Scientist: The target is the molecular chaperone Tir from Verrucomicrobiota, possibly just one domain of it, and the binder is a nanobody.

Target sequence: METLKQYLATLKNTLGLDKLELNDDNQTYLLFDDIILVQITYKDDDSVELLAKLGVVDADNEALYQRIMEANLFWNGTEGAILSMDPVSQSIELVRRELMPDIPDYKFFEKRIESFVNVAEHWIKTIAEESGSEANAAVGMQI

Starting nanobody: EVQLVESGGGLVQAGGSLRLSCVASGIVPELIAQAWYRQPPGNERDWVATILFENLRYADSVKGRFTVSRDNAKNTLYLQMNSLEPEDTATYYCWDYGRLIWGQGTLVTVSS

Backbone model:
């Protein structure tokens, strides 16, 4: 936990933010380009979890779900993250979980965040273009 | 489920003020990040302002005239619009980043 707090303090300064701290649930949030909300959670097994919600995709959009499944194969479309669906909201989510010892310094942490955001941006655009949803399209056009 | 309902739109003269509200209803956990967007007649939906916890960001076209605030106890997001111009005429929508949902919109018409 202390290592993640140190990385977040450095990231706060690098991004010019006033505050970036874990809350009582060991979570914090970043908003990239006023579009991409990234949740960062510290877990009890000394791991860090990144989560971004990418858009809502109707359950009958078989072609888009097939592309999502293909992207997960050997992480070819996710750079080490996974794409999943929340069955309640039908929200497609990008998740990456990594043990803190596997992130040996701040530069590795910064690259993890950058990689995650880049993948999230790509998929927000793809979902906006291919879901047929006006709601997704409005957000995706801002990127 | 969570629903967002905007209100407070109407007809106002140029130079006037309006305050919009967006109420989140249903089972509402902590509201983390929300935004105001607007859609001028015949145009695409444009970003207006964002709140992330206590951090506020504004589109250049509204800086100094519009103010966002939030009452977490009432699950309500506000947009105070001052010095309104005819170019501010649009349907205003609230957006919840954490739930990926829009409100139904509220129409603001600014007459010259």
């Amino acid at each position: 936990m202390e290592t993640l707090k140190q990385y977040l303090a450095t990231l706060k300064n690098t991004l010019g933010l006033d505050k970036l701290e874990l809350n009582d649930d060991n979570q914090t949030y970043l908003l990239f380009d006023d579009i991409i909300l990234v949740q960062i959670t510290y877990k009890d097994d000394d791991s860090v979890e990144l989560l971004a919600k990418l858009g809502v995709v109707d359950a009958d959009n078989e072609a888009l779900y097939q592309r999502i499944m293909e992207a997960n194969l050997f992480w070819n479309g996710t750079e080490g993250a996974i794409l999943s669906m929340d069955p309640v909201s039908q929200s497609i989510e990008l998740v990456r979980r990594e043990l803190m010892p596997d992130i040996p310094d701040y530069k590795f942490f910064e690259k993890r965040i950058e990689s995650f955001v880049n993948v999230a941006e790509h998929w927000i655009k793809t979902i906006a273009e291919e879901s047929g949803s006006e709601a997704n399209a409005a957000v995706g056009m801002q990127i | 489920e969570v629903q967002l309902v905007e209100s407070g739109g109407g007809l106002v003269q140029a130079g006037g003020s309006l305050r919009l509200s967006c109420v989140a209803s249903g089972i509402v956990p902590e509201l983390i990040a929300q935004a105001w967007y607007r859609q001028p007649p015949g145009n695409e939906r444009d970003w207006v302002a964002t709140i992330l916890f206590e951090n506020l960001r504004y589109a250049d076209s509204v800086k100094g005239r519009f103010t966002v605030s939030r009452d977490n106890a009432k699950n309500t997001l506000y947009l105070q619009m001052n010095s309104l111009e005819p170019e501010d005429t649009a349907t205003y929508y609230c957006w919840d980043y954490g739930r990926l949902i829009w409100g139904q919109g509220t129409l603001v018409t600014v007459s010259s």

Where is the site?

Colleague: It spans target strands bearing Tyr29, Leu31, Ile35, Leu37 and Lys53, a loop bearing Asp34, and a helix around Val139. Numbering is sequential along each chain, without an antibody scheme. The structures are models, so every effect on binding is a prediction.

Scientist: With the starting nanobody as the reference, what about the mutations I32L, N55K and L100F?

Colleague: Ile32 in CDR1 rests on target Tyr29, Asn55 in CDR2 grazes Asp18, and Leu100 in CDR3 lies against Lys53 and Gly55. The mutant is computed to be strongly unfavorable. It has no reliable pose, leaving the cause unclear.

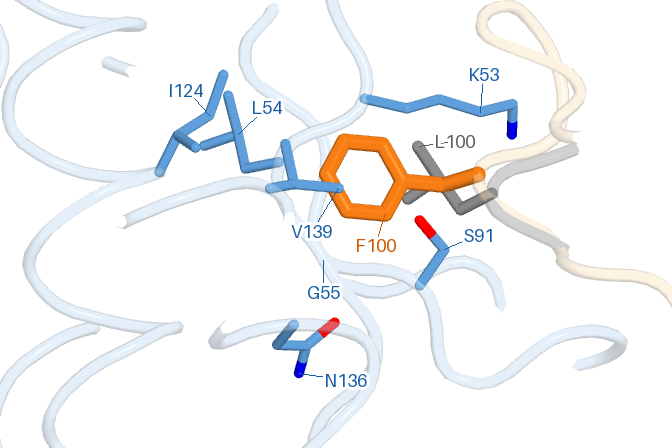
L100F near target Lys53, Gly55 and Val139, with the old side chain gray, the new one orange and target residues blue. Throughout, dashed lines are the polar contacts of just the one model drawn; the discussion ignores those that don't recur across predictions.

Scientist: And F53Y, R57N and G98Q?

Colleague: In CDR2, Phe53 touches target Tyr29 and Arg57 forms a salt bridge with Asp34, while Gly98 in CDR3 makes a backbone hydrogen bond to Lys53. The combination is computed to be favorable and becomes the reference. Tyr53 and Gln98 preserve the old contacts, Asn57 hydrogen-bonds to Asp34, and framework Trp47 gains a backbone bond to target Gln142. The salt bridge seems dispensable, though no single mutation can take the credit.

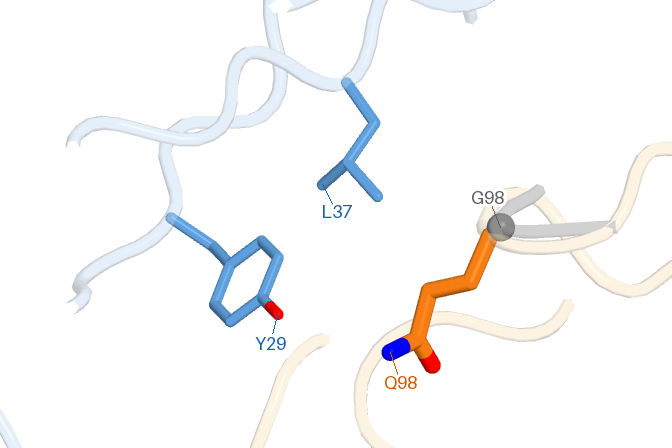
G98Q with target Tyr29 and Leu37.

Scientist: What happens with L52P, Y53G and Y97R?

Colleague: Leu52 in CDR2 covers target Leu30 and Leu31, and Tyr53 meets Tyr29. Tyr97 in CDR3 contacts Leu31, Ile35 and Leu37 and hydrogen-bonds to Asp34's backbone. This set is computed to be highly unfavorable, with no trustworthy pose. Losing two rings and bringing charge to a hydrophobic patch may be responsible.

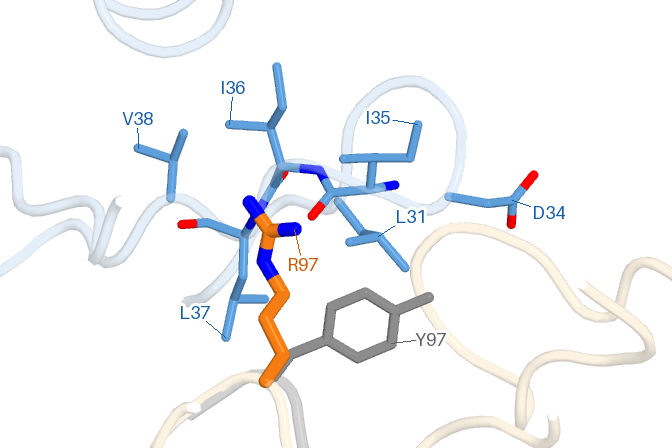
Y97R, overlaid on the earlier pose, near target Leu31, Ile35 and Leu37.

Scientist: How about N57S, Q98N and L100R?

Colleague: Asn57 bonds to target Asp34, Gln98's backbone to Lys53, and Leu100 touches Lys53, Gly55 and Val56. Together these are computed to be very unfavorable. The pose is uncertain, but Arg100 might be repelled by target Lys53.

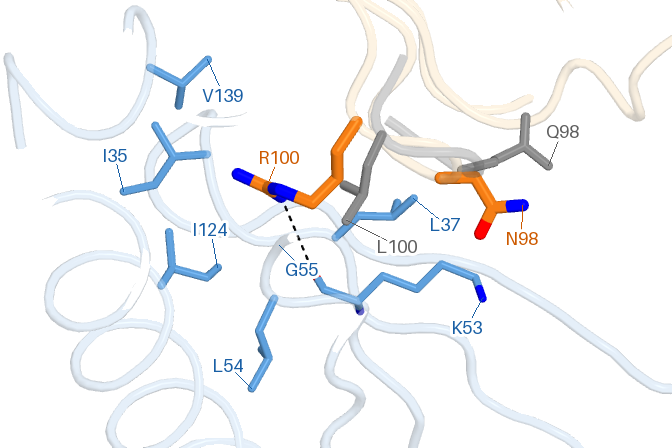
L100R and Q98N near target Leu37, Lys53 and Val139.

Scientist: And I32K, N57V and L100Y?

Colleague: They replace the same contacts with target Tyr29, Asp34 and the Lys53 strand. The result is computed to be unfavorable by a wide margin. Tyr100 reaches Val139 and bonds to Leu54's backbone, but Lys32 only brushes Tyr29, and Val57, lacking a polar side chain, lets go of Asp34. Those losses plausibly outweigh the gain.

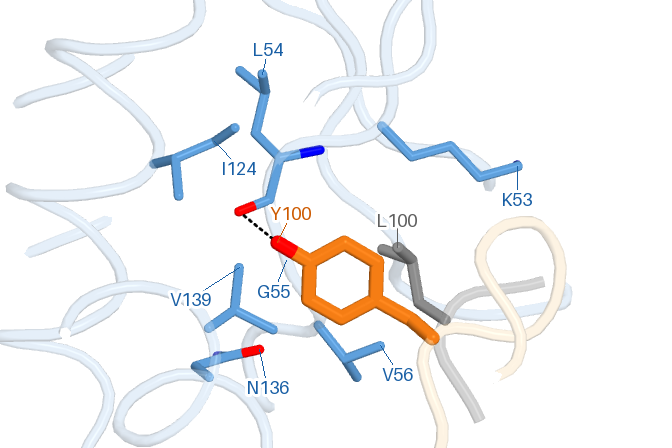
L100Y with target Lys53, Leu54 and Val139.

Scientist: What of I32Q, A33M and W95R?

Colleague: Ile32 sits on target Tyr29, its neighbor Ala33 on Leu37, and Trp95 in CDR3 on Val139. These mutations are computed to be strongly unfavorable, and no dependable pose emerges. Polar replacements may suit these hydrophobic partners poorly, and methionine may crowd alanine's space.

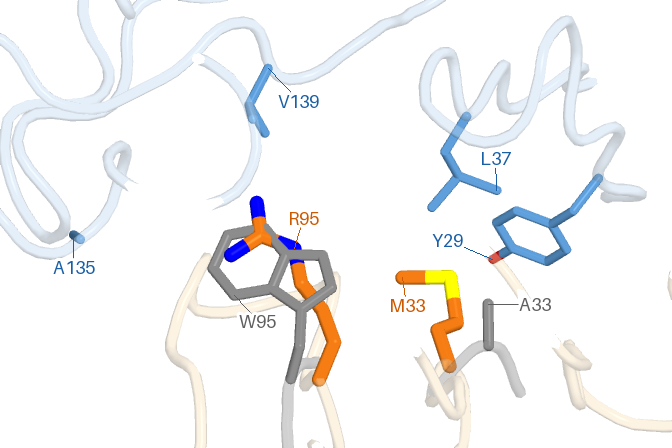
A33M and W95R near target Tyr29, Leu37 and Val139.

Scientist: Suppose we take Y97W, Q98E and L100I?

Colleague: Tyr97 covers the target's Ile35 and Leu37 patch, while Gln98 and Leu100 meet the Lys53 strand. This CDR3 is computed to be far less favorable. Its placement is unresolved, so contacts cannot explain why.

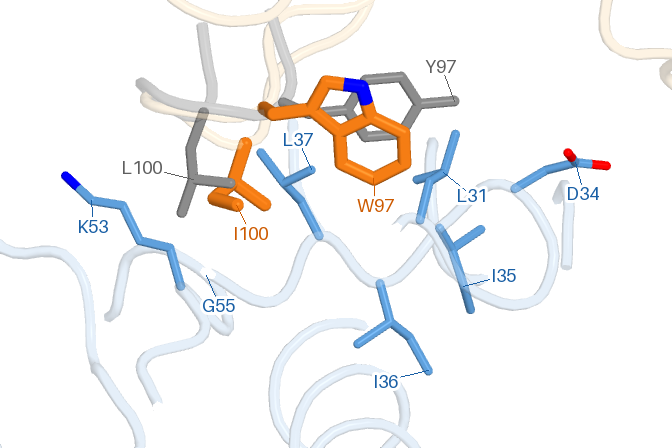
Y97W and L100I near target Ile35, Leu37 and Lys53.

Scientist: And L52F alone?

Colleague: Leu52 lies against target Leu30 and Leu31. The mutation is computed to be favorable, and it joins the reference. Phe52 keeps both contacts and adds Tyr29 and Leu37. The broader ring probably buries more hydrophobic surface, offsetting the loss of two framework backbone bonds to target Gln142.

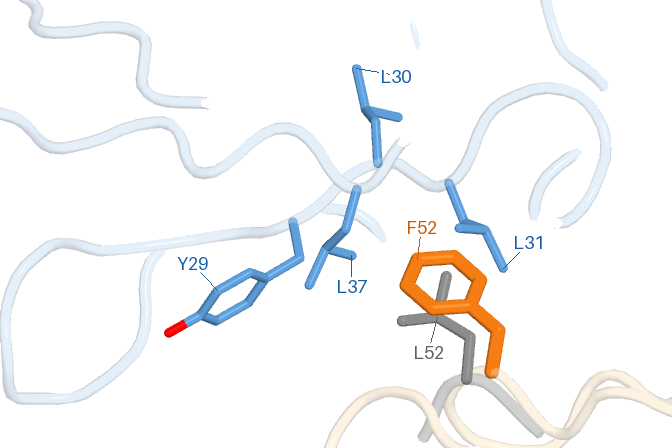
L52F with target Tyr29, Leu30, Leu31 and Leu37.

Scientist: What about F52G, N57G and L100Q?

Colleague: Phe52 spans that patch, Asn57 holds target Asp34, and Leu100 meets Lys53 and Gly55. The effect is computed to be heavily unfavorable. Neither glycine keeps a steady contact, Gln100 retains only Lys53, and the nanobody shifts, taking Trp95 off target Val139. Stripping side chains from CDR2 likely removes an anchor.

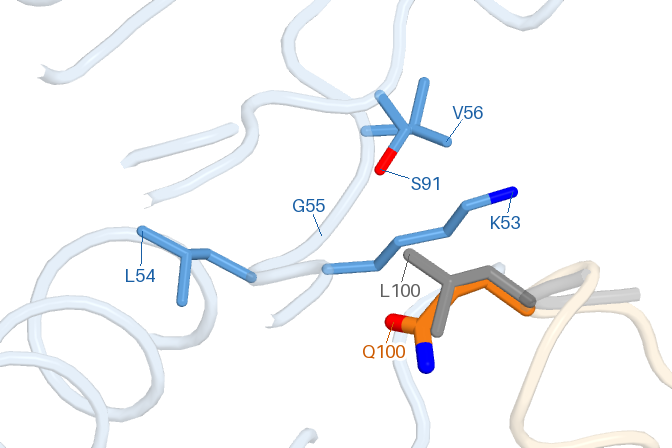
L100Q near target Lys53, Leu54 and Gly55.

Scientist: How do E30P, F52L and Y53R fare?

Colleague: Glu30 in CDR1 skims target Asn23, Phe52 reaches from Tyr29 to Leu37, and Tyr53 now leans on Lys19. They are computed to be markedly unfavorable. Pro30 has no lasting contact, Leu52 misses Leu37, and Arg53 only grazes Lys19, Thr28 and Tyr29. Undoing L52F probably contributes, as may placing arginine near a lysine.

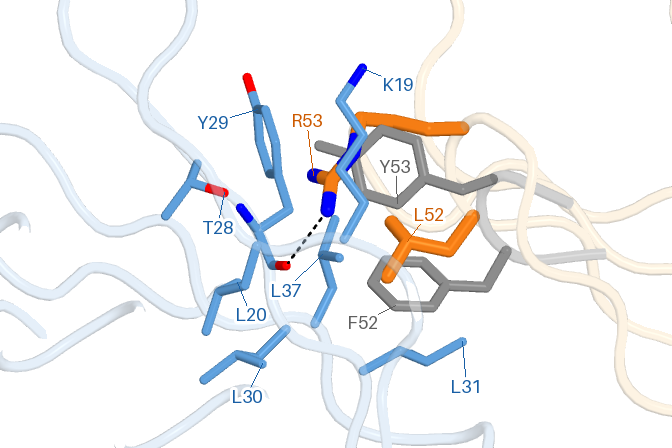
F52L and Y53R near target Lys19, Tyr29 and Leu37.

Scientist: And Y97L, R99Y and L100W?

Colleague: Tyr97 contacts target Leu31, Asp34, Ile35 and Leu37, Arg99 brushes Lys53, and Leu100 touches Lys53 and Gly55. This trio is computed to be favorable, so the reference takes all three. Leu97 keeps Ile35 and Leu37, Tyr99 stays peripheral, and Trp100 extends to Leu54 and Val139. Gln98 loses its backbone bond, but the nanobody's Thr50 now bonds to Asp34's backbone, as Tyr97 did. Tryptophan bridging strand and helix may help, though its effect isn't isolated.

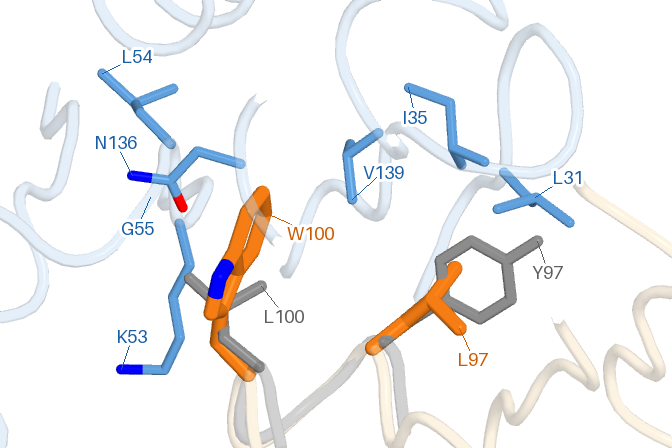
L100W and Y97L with target Ile35, Lys53, Leu54 and Val139.

Scientist: What about I32Q, T50V and F52Y?

Colleague: Ile32 rests on target Tyr29, Thr50 in CDR2 makes that bond to Asp34, and Phe52 covers its hydrophobic patch. The mutant is computed to be much less favorable. Tyr52 adds bonds to the backbone of Tyr29 and Leu30, but Gln32 loses Tyr29, and Val50, without a hydroxyl, forfeits the Asp34 bond. Either loss could mask any benefit from tyrosine.

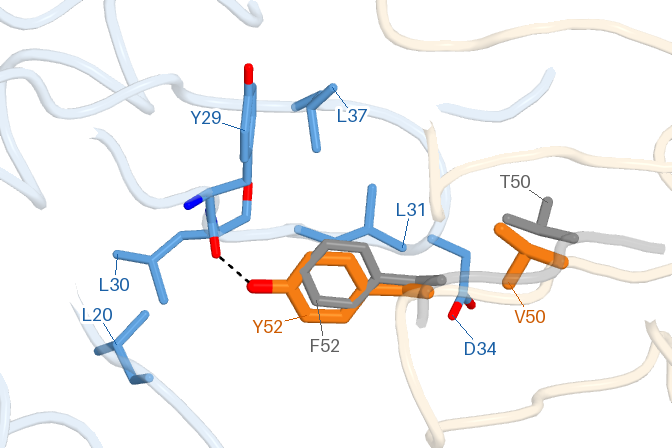
F52Y and T50V near target Tyr29, Leu30 and Asp34.

Scientist: And A33E, T50I and Y53L?

Colleague: Ala33 touches target Leu37, Thr50 bonds to Asp34, and Tyr53 skims Lys19, Thr28 and Tyr29. Here the change is computed to be severely unfavorable, without a credible pose. Charge against Leu37 and the loss of threonine's hydroxyl are both plausible causes.

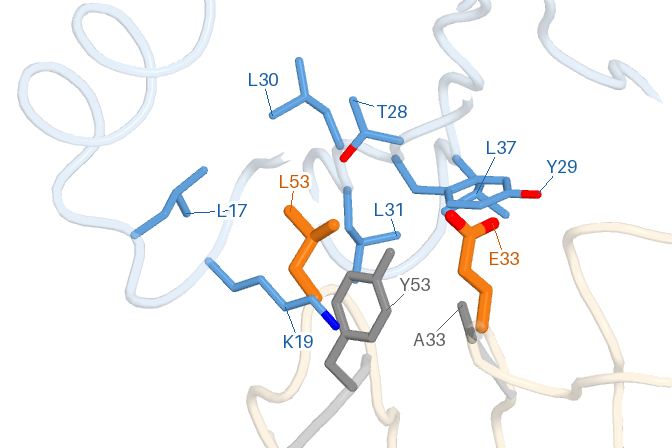
Y53L and A33E, overlaid on the earlier pose, near target Lys19, Tyr29 and Leu37.

Scientist: What does L97F do by itself?

Colleague: Leu97 nestles against target Ile35 and Leu37. The swap is computed to be unfavorable. Phe97 adds Leu31 and Asp34, yet Thr50 loses its bond to Asp34 and Ala33 leaves Leu37. The ring seems to gain contacts at its neighbors' expense.

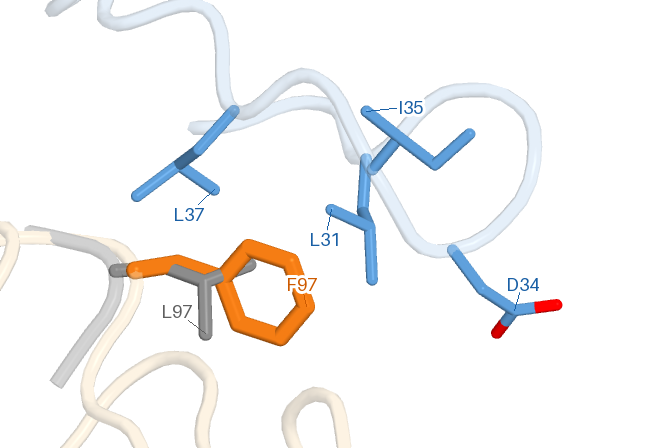
L97F with target Leu31, Asp34, Ile35 and Leu37.

Scientist: How about I32K, A33I and Y99F?

Colleague: Ile32 meets target Tyr29, Ala33 meets Leu37, and Tyr99 hardly reaches Lys53. The set is computed to be strongly unfavorable. Lys32 loses Tyr29, Phe99 remains marginal, and Ile33 touches Tyr29 and Leu37 while Phe52 comes off Leu37. Bulk at 33 may displace that ring.

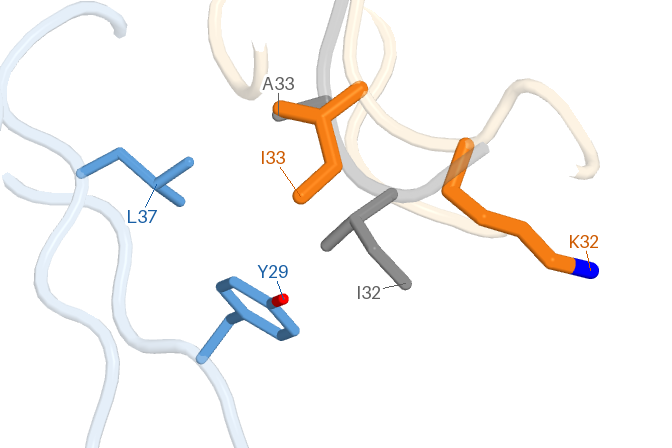
A33I and I32K near target Tyr29 and Leu37.

Scientist: And A33Y alone?

Colleague: Ala33 puts just a methyl group against target Leu37. Even singly, the mutation is computed to be highly unfavorable. Tyr33 trades Leu37 for Leu31 and bonds to Gln142 and Asp34's backbone, while framework Glu44, Arg45 and Trp47 lose target Met141, Ala138 and Asp34, respectively. The ring likely needs too much room, rearranging the interface.

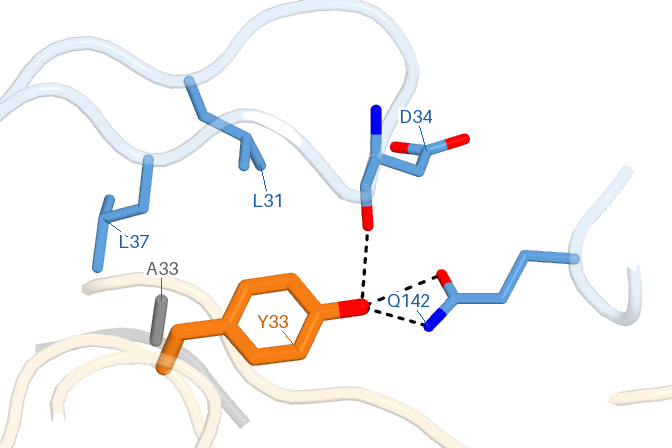
A33Y with target Leu31, Asp34, Leu37 and Gln142.

Scientist: Which design is best overall?

Colleague: The one carrying L52F, F53Y, R57N, Y97L, G98Q, R99Y and L100W. It is computed to be far more favorable than the start, with a confidently modeled interface.

Final nanobody: EVQLVESGGGLVQAGGSLRLSCVASGIVPELIAQAWYRQPPGNERDWVATIFYENLNYADSVKGRFTVSRDNAKNTLYLQMNSLEPEDTATYYCWDLQYWIWGQGTLVTVSS

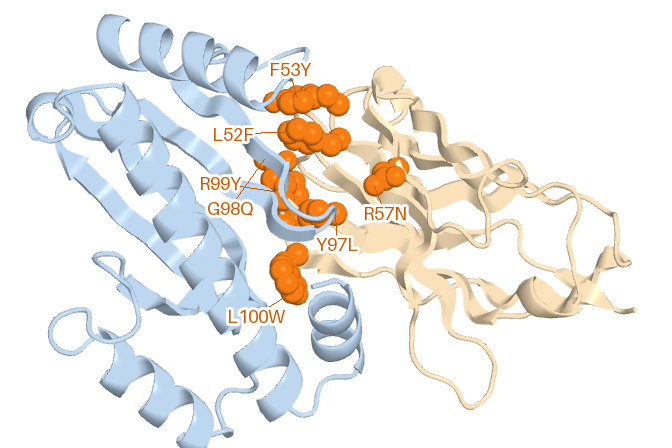
The final complex, with the target pale blue, the nanobody pale orange and side chains differing from the start as orange spheres.

Scientist: What does this target want from a binder?

Colleague: The predictions favor closely fitted hydrophobic side chains over the target's Tyr29, Leu31, Ile35 and Leu37 patch: isoleucine at 32, a small alanine at 33, phenylalanine at 52 and leucine at 97. Neutral hydrogen-bonding groups suit Thr50 and Asn57, facing target Asp34, and Gln98, facing target Tyr29. Tryptophans at 95, 100 and 102 cover target Val139, with framework residues lining that helix.

The clearest things to avoid are a bulky ring at 33 and phenylalanine in place of Leu97. Charge on the hydrophobic patch, polar residues at 32 and removing Asp34's hydrogen-bond partners also look costly, though that evidence comes from combined mutations.